User: The target is an SGNH hydrolase-type esterase domain-containing protein from Bacillota.

Target sequence: MPKESYSILLAGDSISRGVVLDREKNKYVITERNYVNLVKGRIKGTIKNISRFGATILKGIEMIKKEFVREKPDVVVLEFGGNDCDFDWEQVAKNPEMEHFPKTDYHLFIQKLKEIIEFLKEFEVVPVLMTLPPLDADRYLKWISKASKEVEENILRWLGSVTKIYWWQERYNSAIRVIAEETKTLVIDVRSAFLYYPDFRNFLCEDGIHPNEEGHKIMAHKIGEYLKKHYPFLLKI

Starting minibinder, 71 residues: MIDLFTDEQERIGAEWAKEYERRTGVKFSEKKFRQATYLVVILLEIIEDNGEDLSDEEIFDKIKDFLDRVL

Predicted complex (target, then binder):
């Protein structure tokens, strides 16, 4: 039976929280010009944003379970992977000859994403995945090096190449696309919306990993086009 | 196949779902019984995480309130 209004639960990380880097203060802040706020005024329904800074898929599942006890949504948008693929760079710098692991094991990330998708489908809740915005590996290396050449060199010793920062993130992004295809799950491809531009780095903060406000506009536009094409009844006239 | 919960968690959740049916007279379809099982497991996880020391009757009251609201 069609509803007059749909409830949308957004479960993601700092990007979905609207975290950007304030250049003057060199601090993270939450912008009101985030993609969620840009989109919510166009939607017939409500968006409840439970996204948290630093969230992984495991934290996301915990948050979704708790929200289910309170109120079952119609749609859950999942924006995870950026923190899952990240490392403890301080430990990498201190011990570059040691083996280091991402915050969420790659296979565990895949397993848990599949599990939450099937859980949502069991309750006739529509899961929607979001691909990861691309990062700038050079900016991120400088950011995590904290202006220390020694820290930078140690991180590079472990990595072997700055490009590995991008490849690690792409590995998790690729998993999202594969899972979406394998489970026939909806996916909003924000990554391709950034990559459309010759230099997507213009849409990232100086930390290389968070979209800036213009990057959030790109995300909002892509989401709007996705809805217009696939679910136009969710948009206001 | 989805392994969101262990076999033991599902067994315990199913036992509570059966108790709900017994006490309320509700008969779940196969699909709704599976949903009730999963919802009970989630609720029990939250109770445990909160460190609550609840009697079986207190647990049942929470289960009934939850299932009545969601299902």
């Amino acid at each position: 039976m069609p509803k007059e209004s749909y409830s949308i639960l957004l479960a993601g990380d700092s990007i979905s929280r609207g975290v950007v880097l304030d250049r003057e203060k060199n601090k993270y802040v939450i912008t009101e010009r985030n993609y969620v706020n840009l989109v919510k005024g166009r939607i017939k329904g409500t968006i409840k944003n439970i996204s948290r800074f630093g969230a992984t898929i495991l934290k996301g599942i915990e948050m979704i379970k708790k929200e289910f006890v309170r109120e079952k949504p119609d749609v859950v948008v999942l924006e995870f992977g950026g923190n899952d693929c990240d490392f403890d760079w301080e430990q990498v710098a201190k011990n570059p000859e040691m083996e280091h692991f991402p915050k969420t094991d790659y296979h565990l990330f895949i397993q848990k994403l599949k599990e939450i998708i099937e859980f949502l489908k069991e309750f006739e809740v529509v899961p929607v995945l979001m691909t990861l915005p691309p990062l700038d590996a050079d900016r991120y290396l400088k950011w995590i090096s904290k202006a220390s050449k020694e820290v930078e060199e140690n991180i590079l010793r472990w990595l072997g190449s700055v490009t590995k920062i991008y490849w690690w993130q792409e590995r998790y992004n690729s998993a999202i696309r594969v899972i979406a295809e394998e489970t026939k799950t909806l996916v909003i491809d924000v990554r391709s919306a950034f990559l459309y531009y010759p230099d997507f780095r213009n849409f990232l903060c100086e930390d290389g990993i968070h979209p800036n406000e213009e990057g959030h506009k790109i995300m909002a536009h892509k989401i709007g086009e996705y809805l217009k094409k696939h679910y136009p009844f969710l948009l206001k006239i | 196949m989805i392994d969101l919960f262990t076999d033991e968690q599902e067994r315990i959740g199913a036992e509570w779902a059966k108790e709900y049916e017994r006490r309320t007279g509700v008969k779940f379809s196969e699909k709704k019984f599976r949903q009730a099982t999963y919802l009970v497991v989630i609720l029990l996880e939250i109770i445990e995480d909160n460190g609550e020391d609840l009697s079986d009757e207190e647990i049942f009251d929470k289960i009934k309130d939850f299932l009545d609201r969601v299902l």

What is the site like?

Advisor: It is a mostly helical surface, with hydrophobic side chains bordered by lysines and glutamates. The binder meets it mainly through helix 2, supported by its N-terminal loop and helix 3. All structures and outcomes here are computed predictions, untested by experiment.

User: Does the binder mutation R34Y favour or disfavour binding?

Advisor: It is predicted to disfavour binding. R34, on helix 2, forms a salt bridge with target E122. Tyrosine lacks the charge for that pairing, which may be why the design has no reliable bound pose.

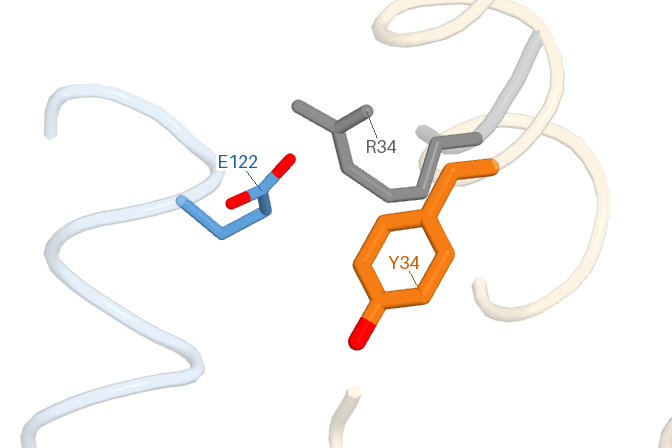
R34Y beside target E122, with the old side chain gray, the new one orange and target residues blue. Only one of the repeated predictions is pictured each time, with dashes for its possible hydrogen bonds; the text goes by what most predictions agree on, which may be fewer bonds.

User: Any binding benefit from Q35K with L39I?

Advisor: None; the pair is a predicted liability. On helix 2, Q35 hydrogen-bonds to the backbone of target E122, and both Q35 and L39 rest against target F123. The mutant cannot be placed with confidence, and either change could be responsible.

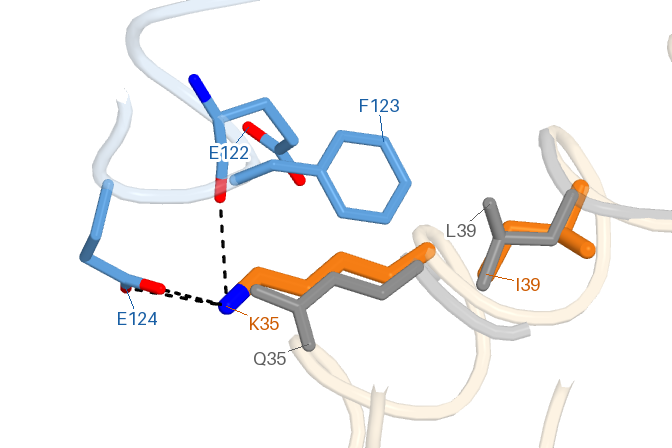
Q35K and L39I with target E122, F123 and E124.

User: Does R34E give the target a stronger partner than the incumbent?

Advisor: No, a weaker one is predicted, and its placement is uncertain. An acid replaces the arginine that pairs with target E122, plausibly turning attraction into repulsion.

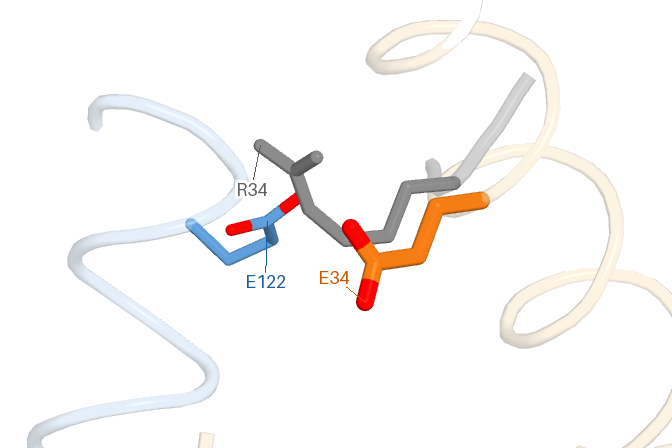
R34E with target E122.

User: Give me a call on I2E with Q35M: keep, cut, or indifferent?

Advisor: Cut; modelled binding worsens. Loop residue I2 lies against target E115 and E118, unpromising neighbours for another acid, and methionine lacks the hydrogen-bonding amide of Q35. No clear pose emerges, and the two effects cannot be separated.

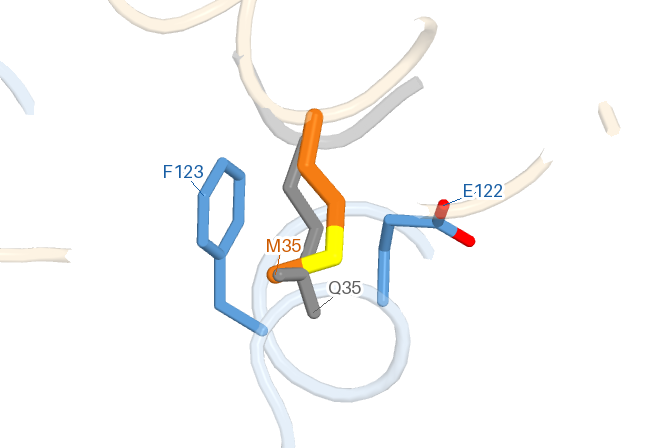
Q35M with target E122 and F123.

User: Does Q35L with L39T compromise recognition of the target?

Advisor: Yes, predicted recognition is compromised, leaving no dependable pose. Leucine cannot reproduce the side-chain hydrogen bond to target E122, while threonine offers target F123 less hydrophobic surface. Either loss might matter.

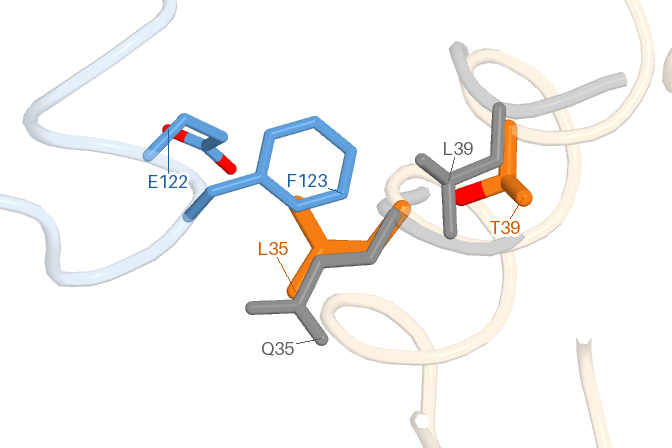
Q35L and L39T with target E122 and F123.

User: Comment on whether F5A favours or disfavours binding.

Advisor: It disfavours binding in the prediction. F5, in the binder's loop, leans on target K65. Alanine removes the ring, probably costing packing along the lysine's hydrocarbon stem, though the new arrangement is unresolved.

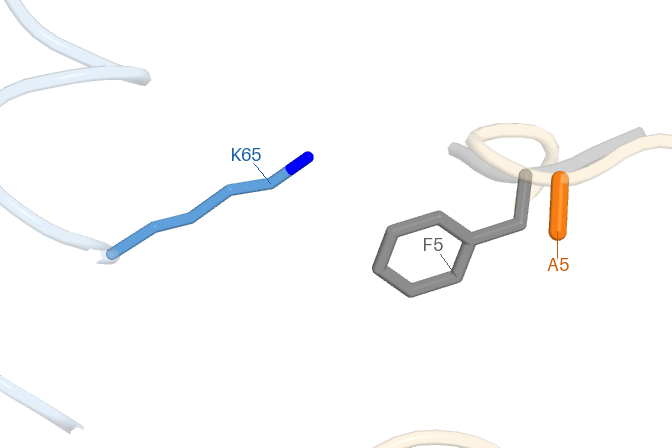
F5A with target K65.

User: Any benefit from D3G?

Advisor: Yes, a large predicted benefit, and this design becomes the incumbent. Loop position 3 only grazes target E115 before and after, but binder F5 gains contact with target F119. Removing an acid near a glutamate may ease repulsion, or glycine's flexibility may let the loop settle better.

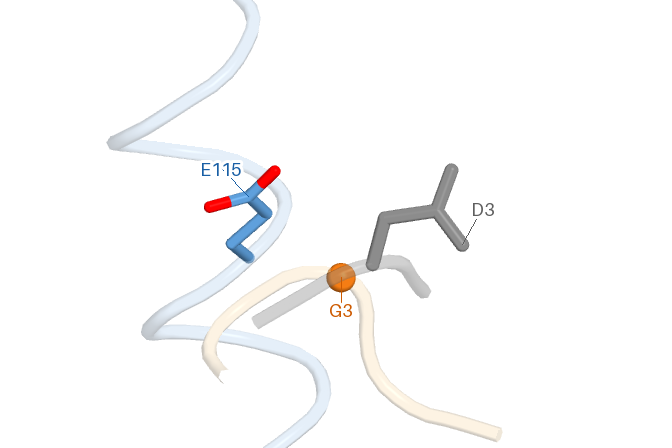
D3G with target E115.

User: Does adding R34E and E45R make a stronger partner than that incumbent?

Advisor: No, it is expected to be far weaker. These helix 2 mutations reverse the charges that pair R34 with target E122 and E45 with target K65. Repulsion at either place could explain why no convincing complex appears.

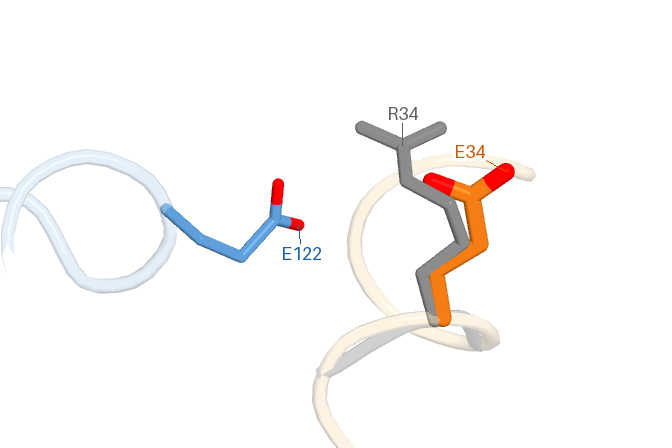
R34E with target E122, the variant overlaid on the earlier design's pose.

User: Keep, cut, or indifferent on I2F?

Advisor: Cut; predicted binding worsens. In the incumbent, I2 nestles against target E118, F119 and E122. Phenylalanine retains the glutamate contacts but loses F119, suggesting that a flat ring fits here less well than a compact, branched side chain.

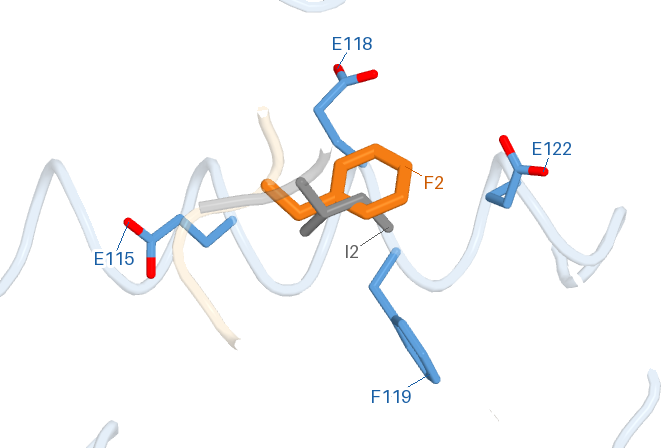
I2F with target E115, E118, F119 and E122.

User: Does L43F compromise recognition?

Advisor: No, modelled recognition is essentially unaffected, so the incumbent keeps L43. This helix 2 leucine has no consistent contact with the target. Phenylalanine reaches target V69, as does binder I42 in this design, but the added contacts bring no evident advantage.

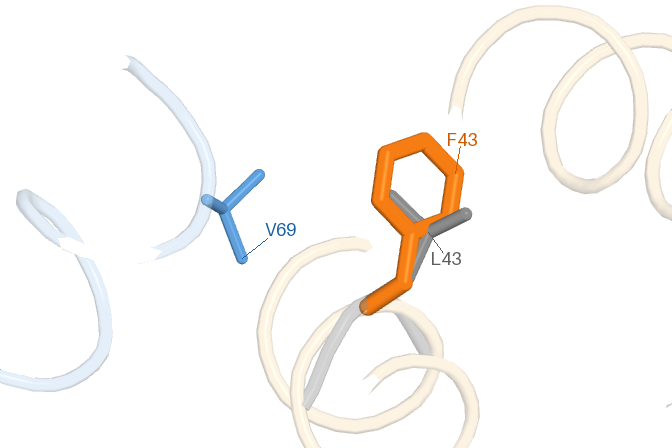
L43F with target V69.

User: Does I2D with Q35M favour or disfavour binding?

Advisor: It strongly disfavours predicted binding, with no trustworthy pose. Aspartate puts an acid where I2 meets target E118, F119 and E122, and methionine again gives up the hydrogen bond to the E122 backbone. Both are plausible costs, but neither mutation is tested alone.

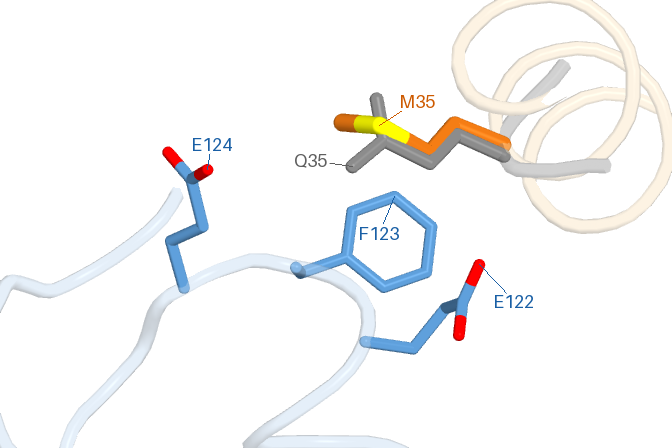
Q35M with target E122, F123 and E124.

User: Any binding benefit from E45S?

Advisor: None; it is a computed liability. E45 forms a salt bridge with target K65, whereas the short, neutral serine makes no lasting contact. The charge pair therefore seems to contribute.

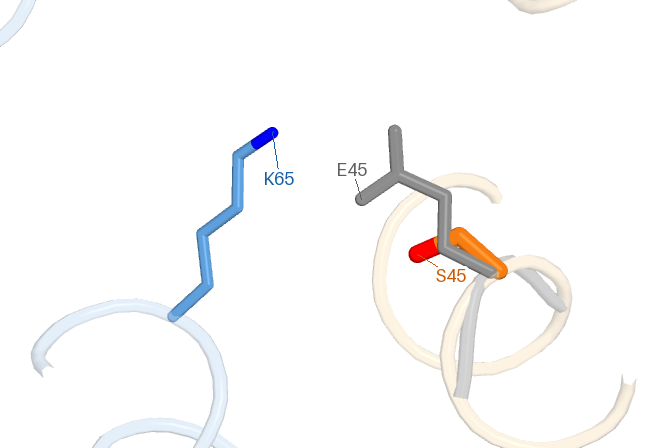
E45S with target K65.

User: Do M1S and V70L give the target a stronger partner?

Advisor: Yes, a stronger one is predicted, and both join D3G in the incumbent. In the loop, S1 brushes target E118, where M1 has no stable contact. On helix 3, position 70 only skims target F68 with either side chain. These faint contacts do not explain the gain or show which mutation supplies it.

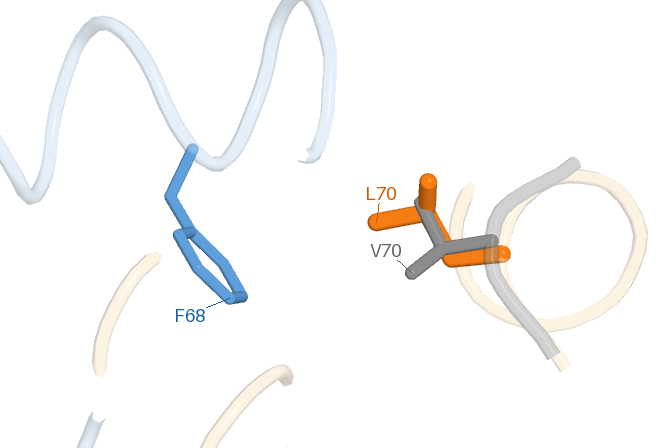
V70L with target F68.

User: What is your call on Q35R with F66L?

Advisor: Keep; predicted binding improves greatly, making this the incumbent. R35 preserves the hydrogen bond to the target's E122 backbone and the contact with F123, while adding packing against E122 and a salt bridge to E124. On helix 3, L66 meets target V69 as F66 does. Binder I42 and L70 also gain contact with V69, while I46 loses it.

Arginine's reach, charge and hydrogen bonding appear to suit this acidic edge, but the credit belongs to the pair. The poorer result for Q35K with L39I cautions that a positive charge here is no guarantee.

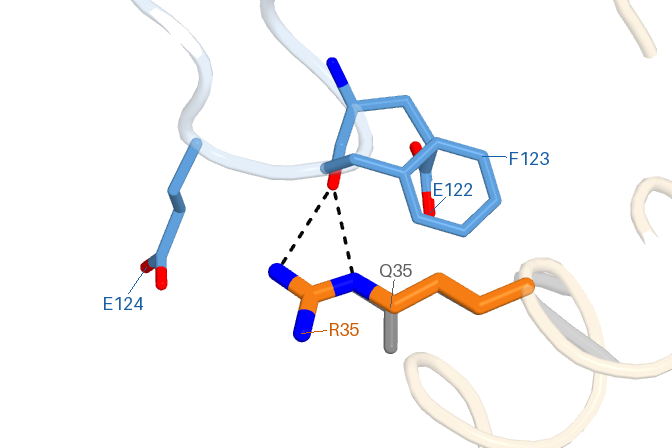
Q35R with target E122, F123 and E124.

User: Does I42F compromise recognition?

Advisor: Yes, severely in the prediction, so I42 stays. From helix 2, it sits against target K65, V69 and F119. Phenylalanine keeps those and adds target F68, and binder I46 regains V69, but binder F5 loses both K65 and F119. The larger ring may crowd the loop away.

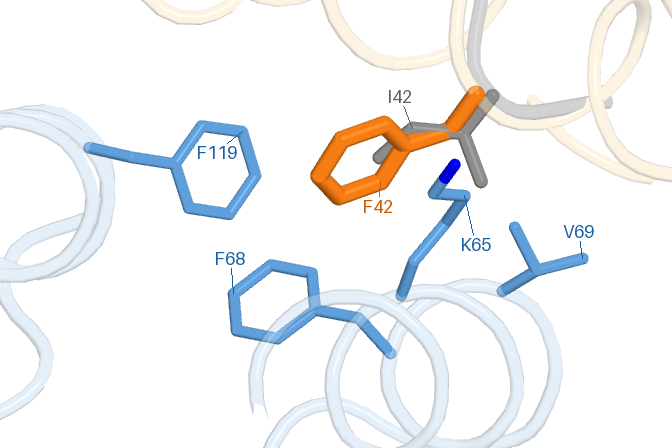
I42F with target K65, F68, V69 and F119.

User: Which design is best overall?

Advisor: The one carrying M1S, D3G, Q35R, F66L and V70L. It is predicted to bind far better than the start, with a confidently modelled interface.

Its sequence: SIGLFTDEQERIGAEWAKEYERRTGVKFSEKKFRRATYLVVILLEIIEDNGEDLSDEEIFDKIKDLLDRLL

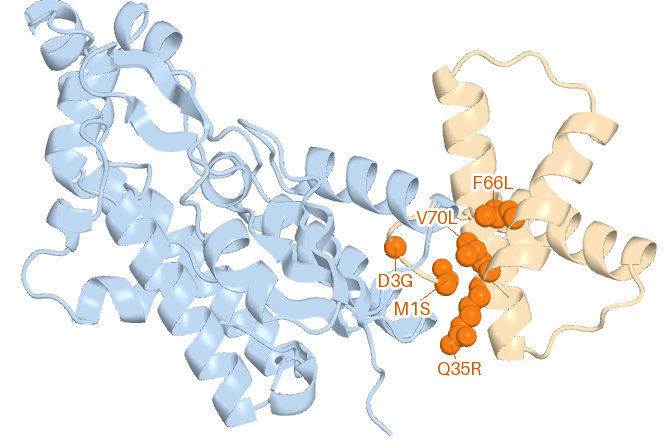
The final complex, with the target pale blue, the binder pale orange and side chains that differ from the start as orange spheres.

User: What does this target want from a binder?

Advisor: The predictions favour a hydrophobic centre with matched charges around it. Binder Y38, L39 and I42 cover the patch formed by target F68, V69, F119 and F123, with isoleucine preferred over phenylalanine at 42. L66 and L70 add aliphatic packing at target V69, while binder R69 hydrogen-bonds to the nearby target backbone.

At the rim, they favour arginine at 34 for target E122 and glutamate at 45 for target K65. Arginine at 35, seen only together with L66, links the target's E122 backbone and E124. In the loop, they favour isoleucine at 2, glycine at 3 and phenylalanine at 5, with L4 also lying on the target.

They argue against removing or reversing the rim charges, trimming F5, or putting phenylalanine at 2 or 42. Acids at 2 and nonpolar residues at 35 also look unfavourable, though that evidence comes only from paired mutations.